The target was molybdenum cofactor biosynthesis protein F from Enterobacterales.

Target sequence: MKRYGATLTTIKPCSGENQRVDYRATSIRLGILFIDFLDPQRANGSITLVCDRQQGNFTAVYGQLPDESQTRLDAFSRVEQGLPLTAVNAEFRFGRLDNSDAPLPQFTDELIGMRNMYTYSPTERYEHIYLNNNFYAWQCLDGVEKGLADVDRCHYVKVAEKLYLFVWREKIIPTLGVVMIDLQEMRTDGKILGYQGSDFSSLSNFAVGRSRADPQHHALS

Starting minibinder sequence: MLVWFNARVRGNRVYQGYIYQLGENSYAFTGVEWKIVGDKIKLVSKSPEIKVKTLEEAKKLIKEYLS

All structures and effects described here were predicted by computation, and none rests on a binding measurement.

Candidate 1 made two changes to the starting binder, N6G and W34Y. N6, in the first strand, had hydrogen-bonded to the backbone of target G147, while W34, in the third, had rested against the target's helical F76 and V79. The result was a large predicted loss, with no reliable binding pose. Glycine offers no side-chain hydrogen bond and can loosen a strand, but the two changes could not be judged separately.

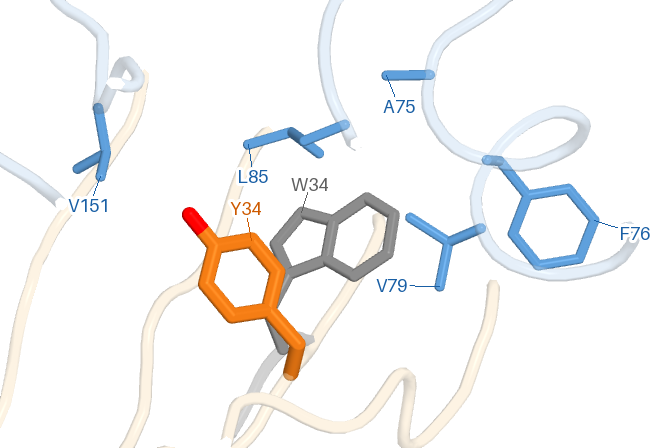
W34Y overlaid on the earlier pose near target F76 and V79, with the old side chain in gray, the new one in orange and target residues in blue. The close-ups each come from a single predicted structure, whose polar contacts are dashed; the text goes by what most predictions agree on, which may be fewer bonds.

Candidate 2 carried F5H alone. In the binder's first strand, F5 had nestled among target W138, L148, A149, D150 and I172. This variant was expected to be a weaker binder than the current lead, still the starting design. Its placement was uncertain, possibly because the smaller, more polar histidine suited this largely hydrophobic pocket poorly.

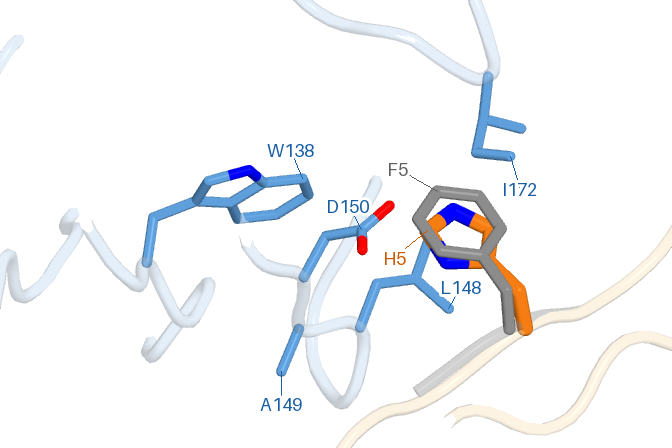
F5H among target W138, L148, A149, D150 and I172.

Candidate 3 introduced I36K in the third strand, where isoleucine had only grazed target N132. A large predicted loss followed, and no dependable pose emerged. So faint a contact did not explain the effect, although lysine may have brought an unwelcome charge close to the target's hydrophobic L131 and F135.

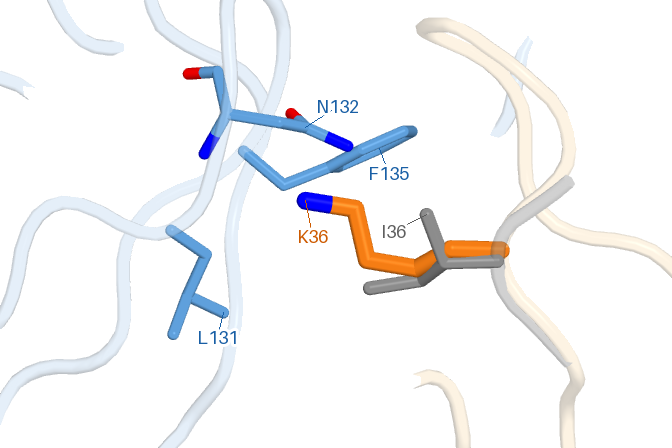
I36K overlaid on the earlier pose beside target L131, N132 and F135.

Candidate 4 combined Q16D, W34Y, I41E and K46E. Q16 had hydrogen-bonded to target D150, W34 had met target F76 and V79, and I41 had lain against target L85 and F135; K46 had no consistent partner. The combination was expected to be a much weaker binder and could not be placed reliably. An aspartate near target D150 and a glutamate on a hydrophobic patch were both plausible liabilities, neither tested alone.

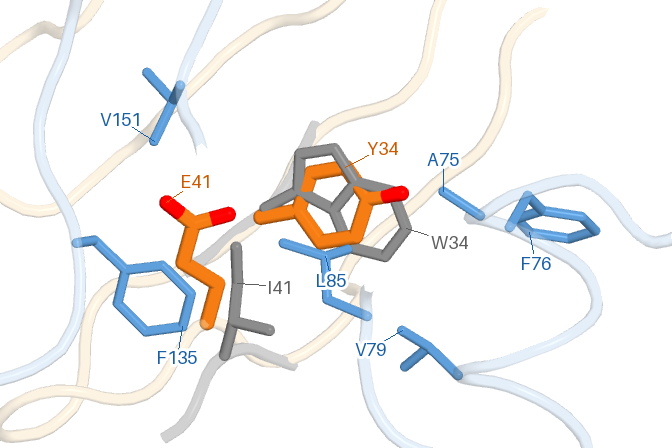
I41E and W34Y overlaid on the earlier pose near target F76, V79, L85 and F135.

Candidate 5 made the single change F5L, replacing the ring held between target W138, L148 and I172. It gave a predicted loss and an unresolved pose. Since leucine is also hydrophobic, the pocket seemed to need the size or flat shape of phenylalanine as well.

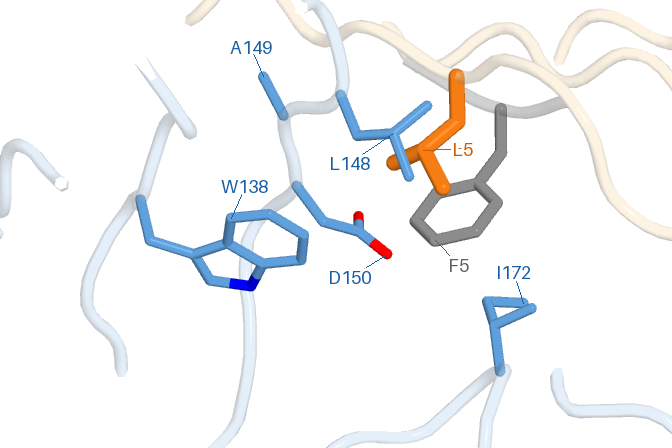
F5L in the site formed by target W138, L148, A149, D150 and I172.

Candidate 6 paired F5H with W34F, altering the binder's aromatic contacts at the target's W138 pocket and at its F76 and V79. The pair was expected to be a weaker binder, again without a trustworthy pose. F5H had produced a similar loss alone, so little could be inferred about W34F.

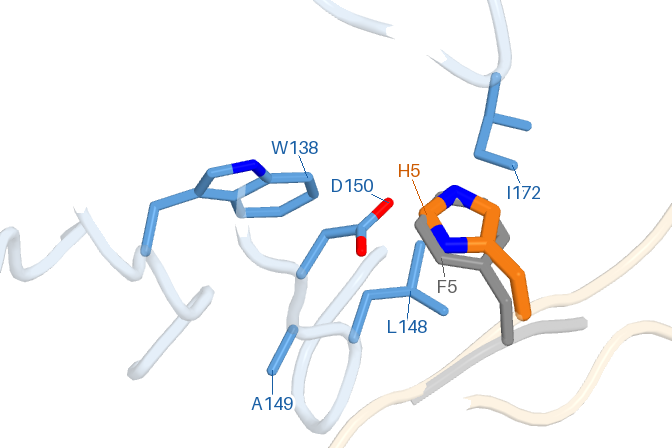
F5H beside target W138, L148 and I172.

Candidate 7 brought together Q16S, Y18H, D39P and K40E. In the second strand, Q16 had hydrogen-bonded to target D150 and Y18 had leaned on target I172. The loop residue D39 had contacted target N134, and K40 had brushed target F135. A large predicted gain made this the current lead, and all four changes were carried forward.

The new side chains touched the target only lightly: S16 at D150, H18 at I172, P39 at N134, F135 and R153, and E40 at F135. Binder L43 also lost contact with target E80. These contacts did not account for the gain. Proline may have stiffened the loop, but no single change could be credited.

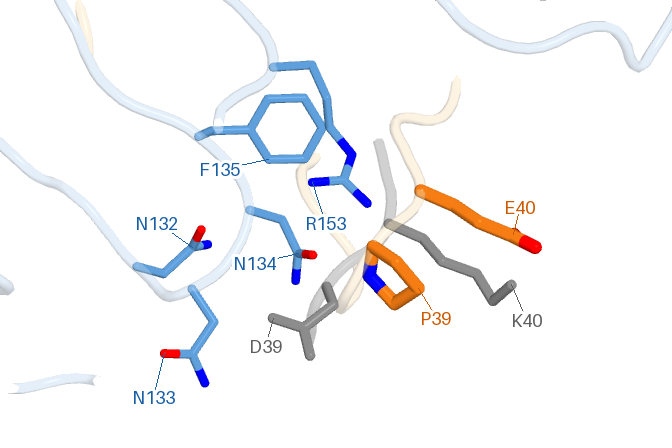
D39P and K40E near target N134, F135 and R153.

Candidate 8 applied F5H to this lead, in which F5 filled the same pocket, also reached target I173 and shared a backbone hydrogen bond with target A149. The predicted loss was large, and the pose became uncertain. Histidine could in principle keep that backbone bond, which suggested that the hydrophobic ring was what mattered.

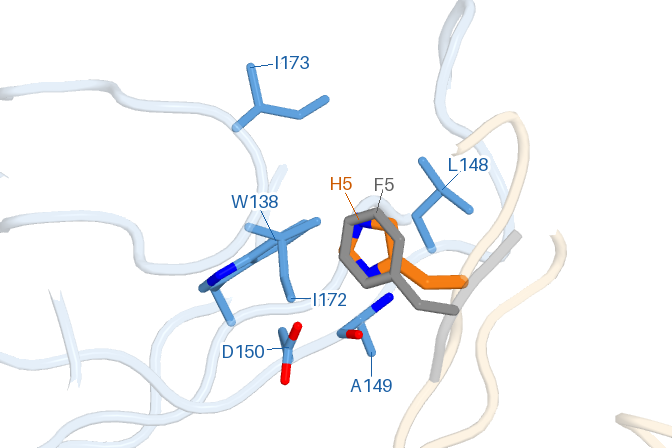
F5H surrounded by target W138, L148, A149, I172 and I173.

Candidate 9 contained N6K, W34Y, I36K and K46D. In the current lead, N6 bonded to the backbone of target G147, W34 covered target A75, F76, V79 and L85, I36 met target F135, and K46 lay along target F76. This candidate was expected to be a far weaker binder, and no convincing pose was found. I36K, already unfavorable alone, was a likely contributor, though the other changes may have added to the loss.

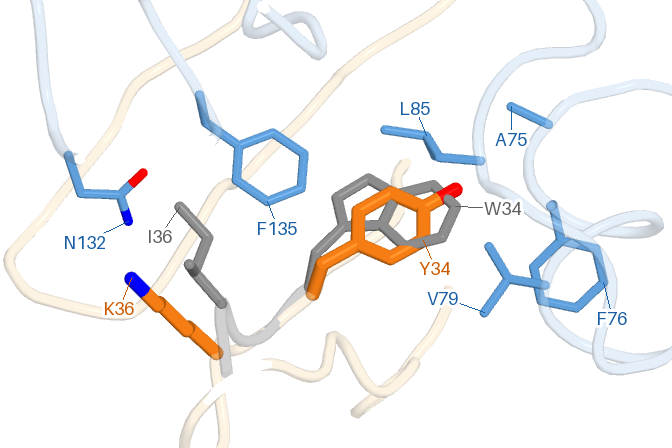
W34Y and I36K overlaid on the earlier pose near target F76, V79, N132 and F135.

Candidate 10 comprised N6W, A7L, V9E and I41V. The original residues had engaged the target's G147 backbone, D150, L131 and L85, respectively. Together the changes produced a large predicted loss.

The binder was modelled on a different surface. W6 skimmed target D98, L7 met target L33, C51 and R53, E9 formed a salt bridge with that arginine, and V41 sat against target A25, T26 and L33. Altering three first-strand contacts at once may have undermined the original pose, and the new contacts evidently did not compensate.

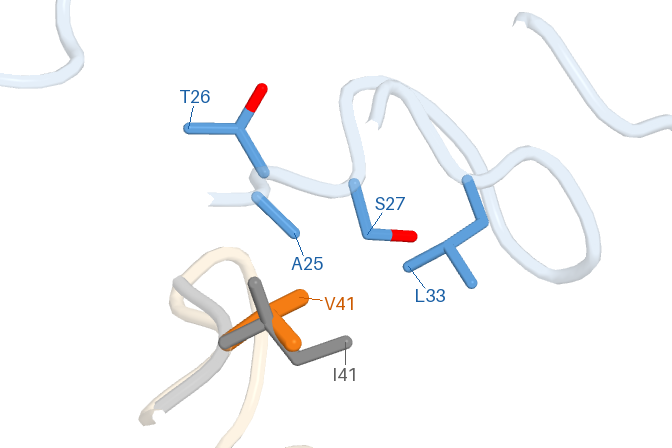
I41V near target A25, T26, S27 and L33, with the old binder overlaid on the new pose.

Candidate 11 consisted of L2M, N6K, I41E and L43Y. L2 had touched target I172, N6 had bonded to target G147, and the fourth-strand residues I41 and L43 had contacted target L85 and F76, respectively. The outcome was a large predicted loss with no settled pose. Burying a charge at position 41 was again a possible cause, but it was not isolated.

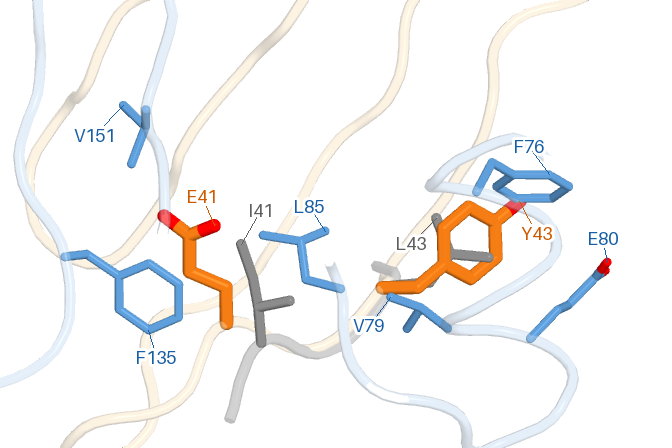
I41E and L43Y overlaid on the earlier pose near target F76, E80, L85 and F135.

Candidate 12 joined W4L, F5I, N6L and V32E. W4 had lain over target G147 and L148, F5 had occupied its pocket, N6 had bonded to target G147, and V32 had just reached target F76. The variant was expected to be a much weaker binder, with its position on the target undetermined. Removing two aromatic rings and a hydrogen-bonding amide from one strand probably cost it its main anchor.

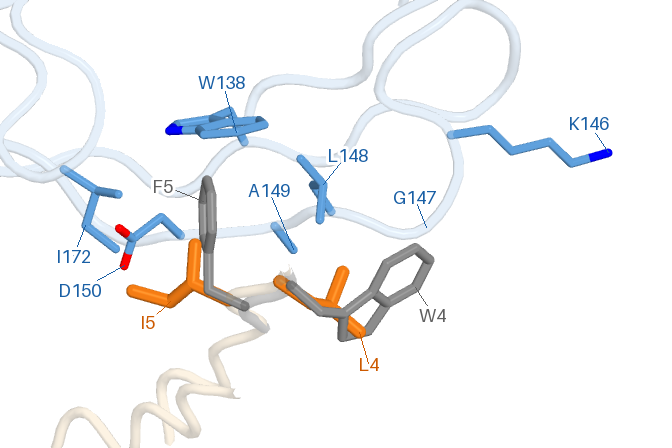
F5I and W4L overlaid on the earlier pose beside target W138, G147, L148 and I172.

Candidate 13 changed two third-strand residues, T30V and W34Y. T30 had no lasting target contact, whereas W34 had spanned target A75, F76, V79 and L85. This was a predicted gain, and both changes entered the current lead.

V30 remained clear of the target. Y34 kept the contact with target V79 and hydrogen-bonded to the backbone of target F76. Binder V32, I41 and L43 gained contacts with target F76, V79 and E80, respectively. The smaller ring may have let the sheet settle against the helix, or valine may have stabilized the strand. The earlier losses involving W34Y might therefore have come from the changes accompanying it.

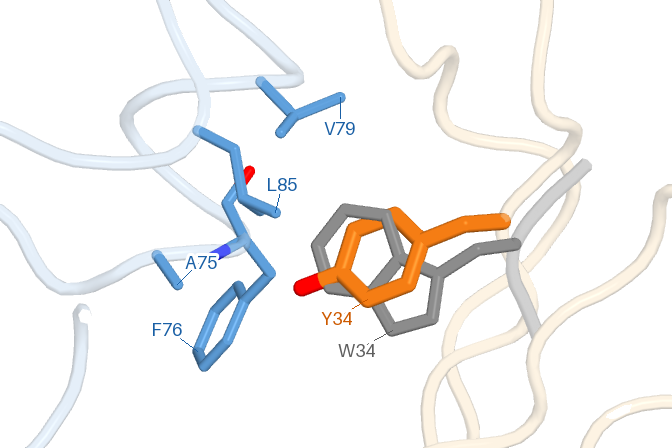
W34Y beside target A75, F76, V79 and L85.

Candidate 14 carried K63R in the binder's helix, where lysine had made no regular contact with the target. Predicted binding was essentially unchanged, and the current lead was retained. Arginine was likewise out of contact, consistent with a neutral exchange of positive side chains away from the interface.

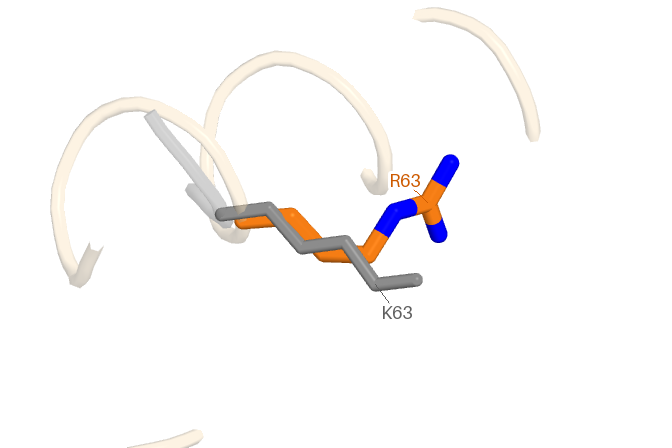
K63R, with no target residue close enough to be drawn.

Candidate 15 combined F5L, N6Q, Y20W and L43I. F5 and N6 had held their usual places at the target's W138 pocket and G147 backbone, Y20 had lightly touched target D74, and L43 had met target E80. A large predicted loss resulted, and the pose was unreliable. F5L had been unfavorable alone and probably contributed here, while the effects of the other changes stayed unresolved.

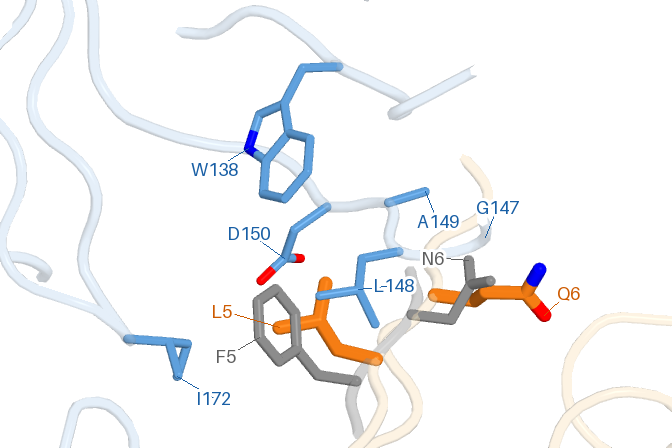
F5L and N6Q near target W138, G147, L148 and I172.

Candidate 16 made the single change I41W in the fourth strand, where isoleucine had contacted target V79 and L85. It was expected to be a much stronger binder and became the current lead.

W41 retained target L85 and extended to target F135, V151 and K171, and binder V9 gained a contact with V151. The broad indole ring probably filled a hydrophobic space that isoleucine had only partly occupied. The gain came despite the loss of the bond from binder Y34 to target F76 and the contact between binder L43 and target E80.

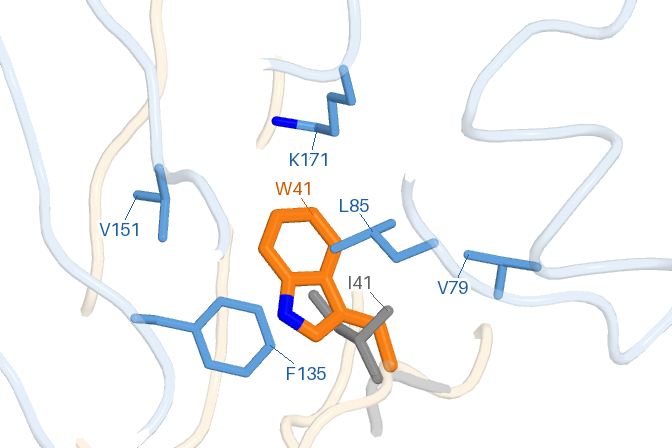
I41W among target V79, L85, F135, V151 and K171.

Candidate 16 was the best design overall, with a confidently modelled interface and a large predicted gain over the start. It carried Q16S, Y18H, T30V, W34Y, D39P, K40E and I41W.

Final sequence: MLVWFNARVRGNRVYSGHIYQLGENSYAFVGVEYKIVGPEWKLVSKSPEIKVKTLEEAKKLIKEYLS

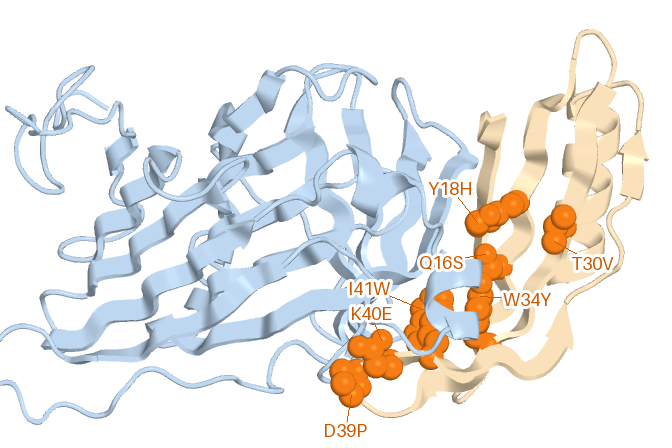
The whole final complex, with the target in pale blue, the binder in pale orange and side chains that differ from the start as orange spheres.

The predictions favored two aromatic anchors on the binder: phenylalanine at position 5, against target W138, L148 and I172, and tryptophan at position 41, against target L85, F135, V151 and K171. Around the first, the best design kept L2, W4 and the hydrogen bond from N6 to target G147. Every candidate that replaced N6 was a predicted loss, though none changed it alone. Around the second, it placed hydrophobic V9, V14 and I36 against the target's L131, V151 and F135, while binder V32, Y34, L43 and K46 covered the helix bearing target F76 and V79. Binder G38 and E40 added hydrogen bonds to target N134 and the L85 backbone.

The predictions argued against histidine or leucine at binder position 5 and lysine at position 36. On evidence from combined changes only, they also disfavored glutamate at position 41 and replacing several first-strand contacts at once.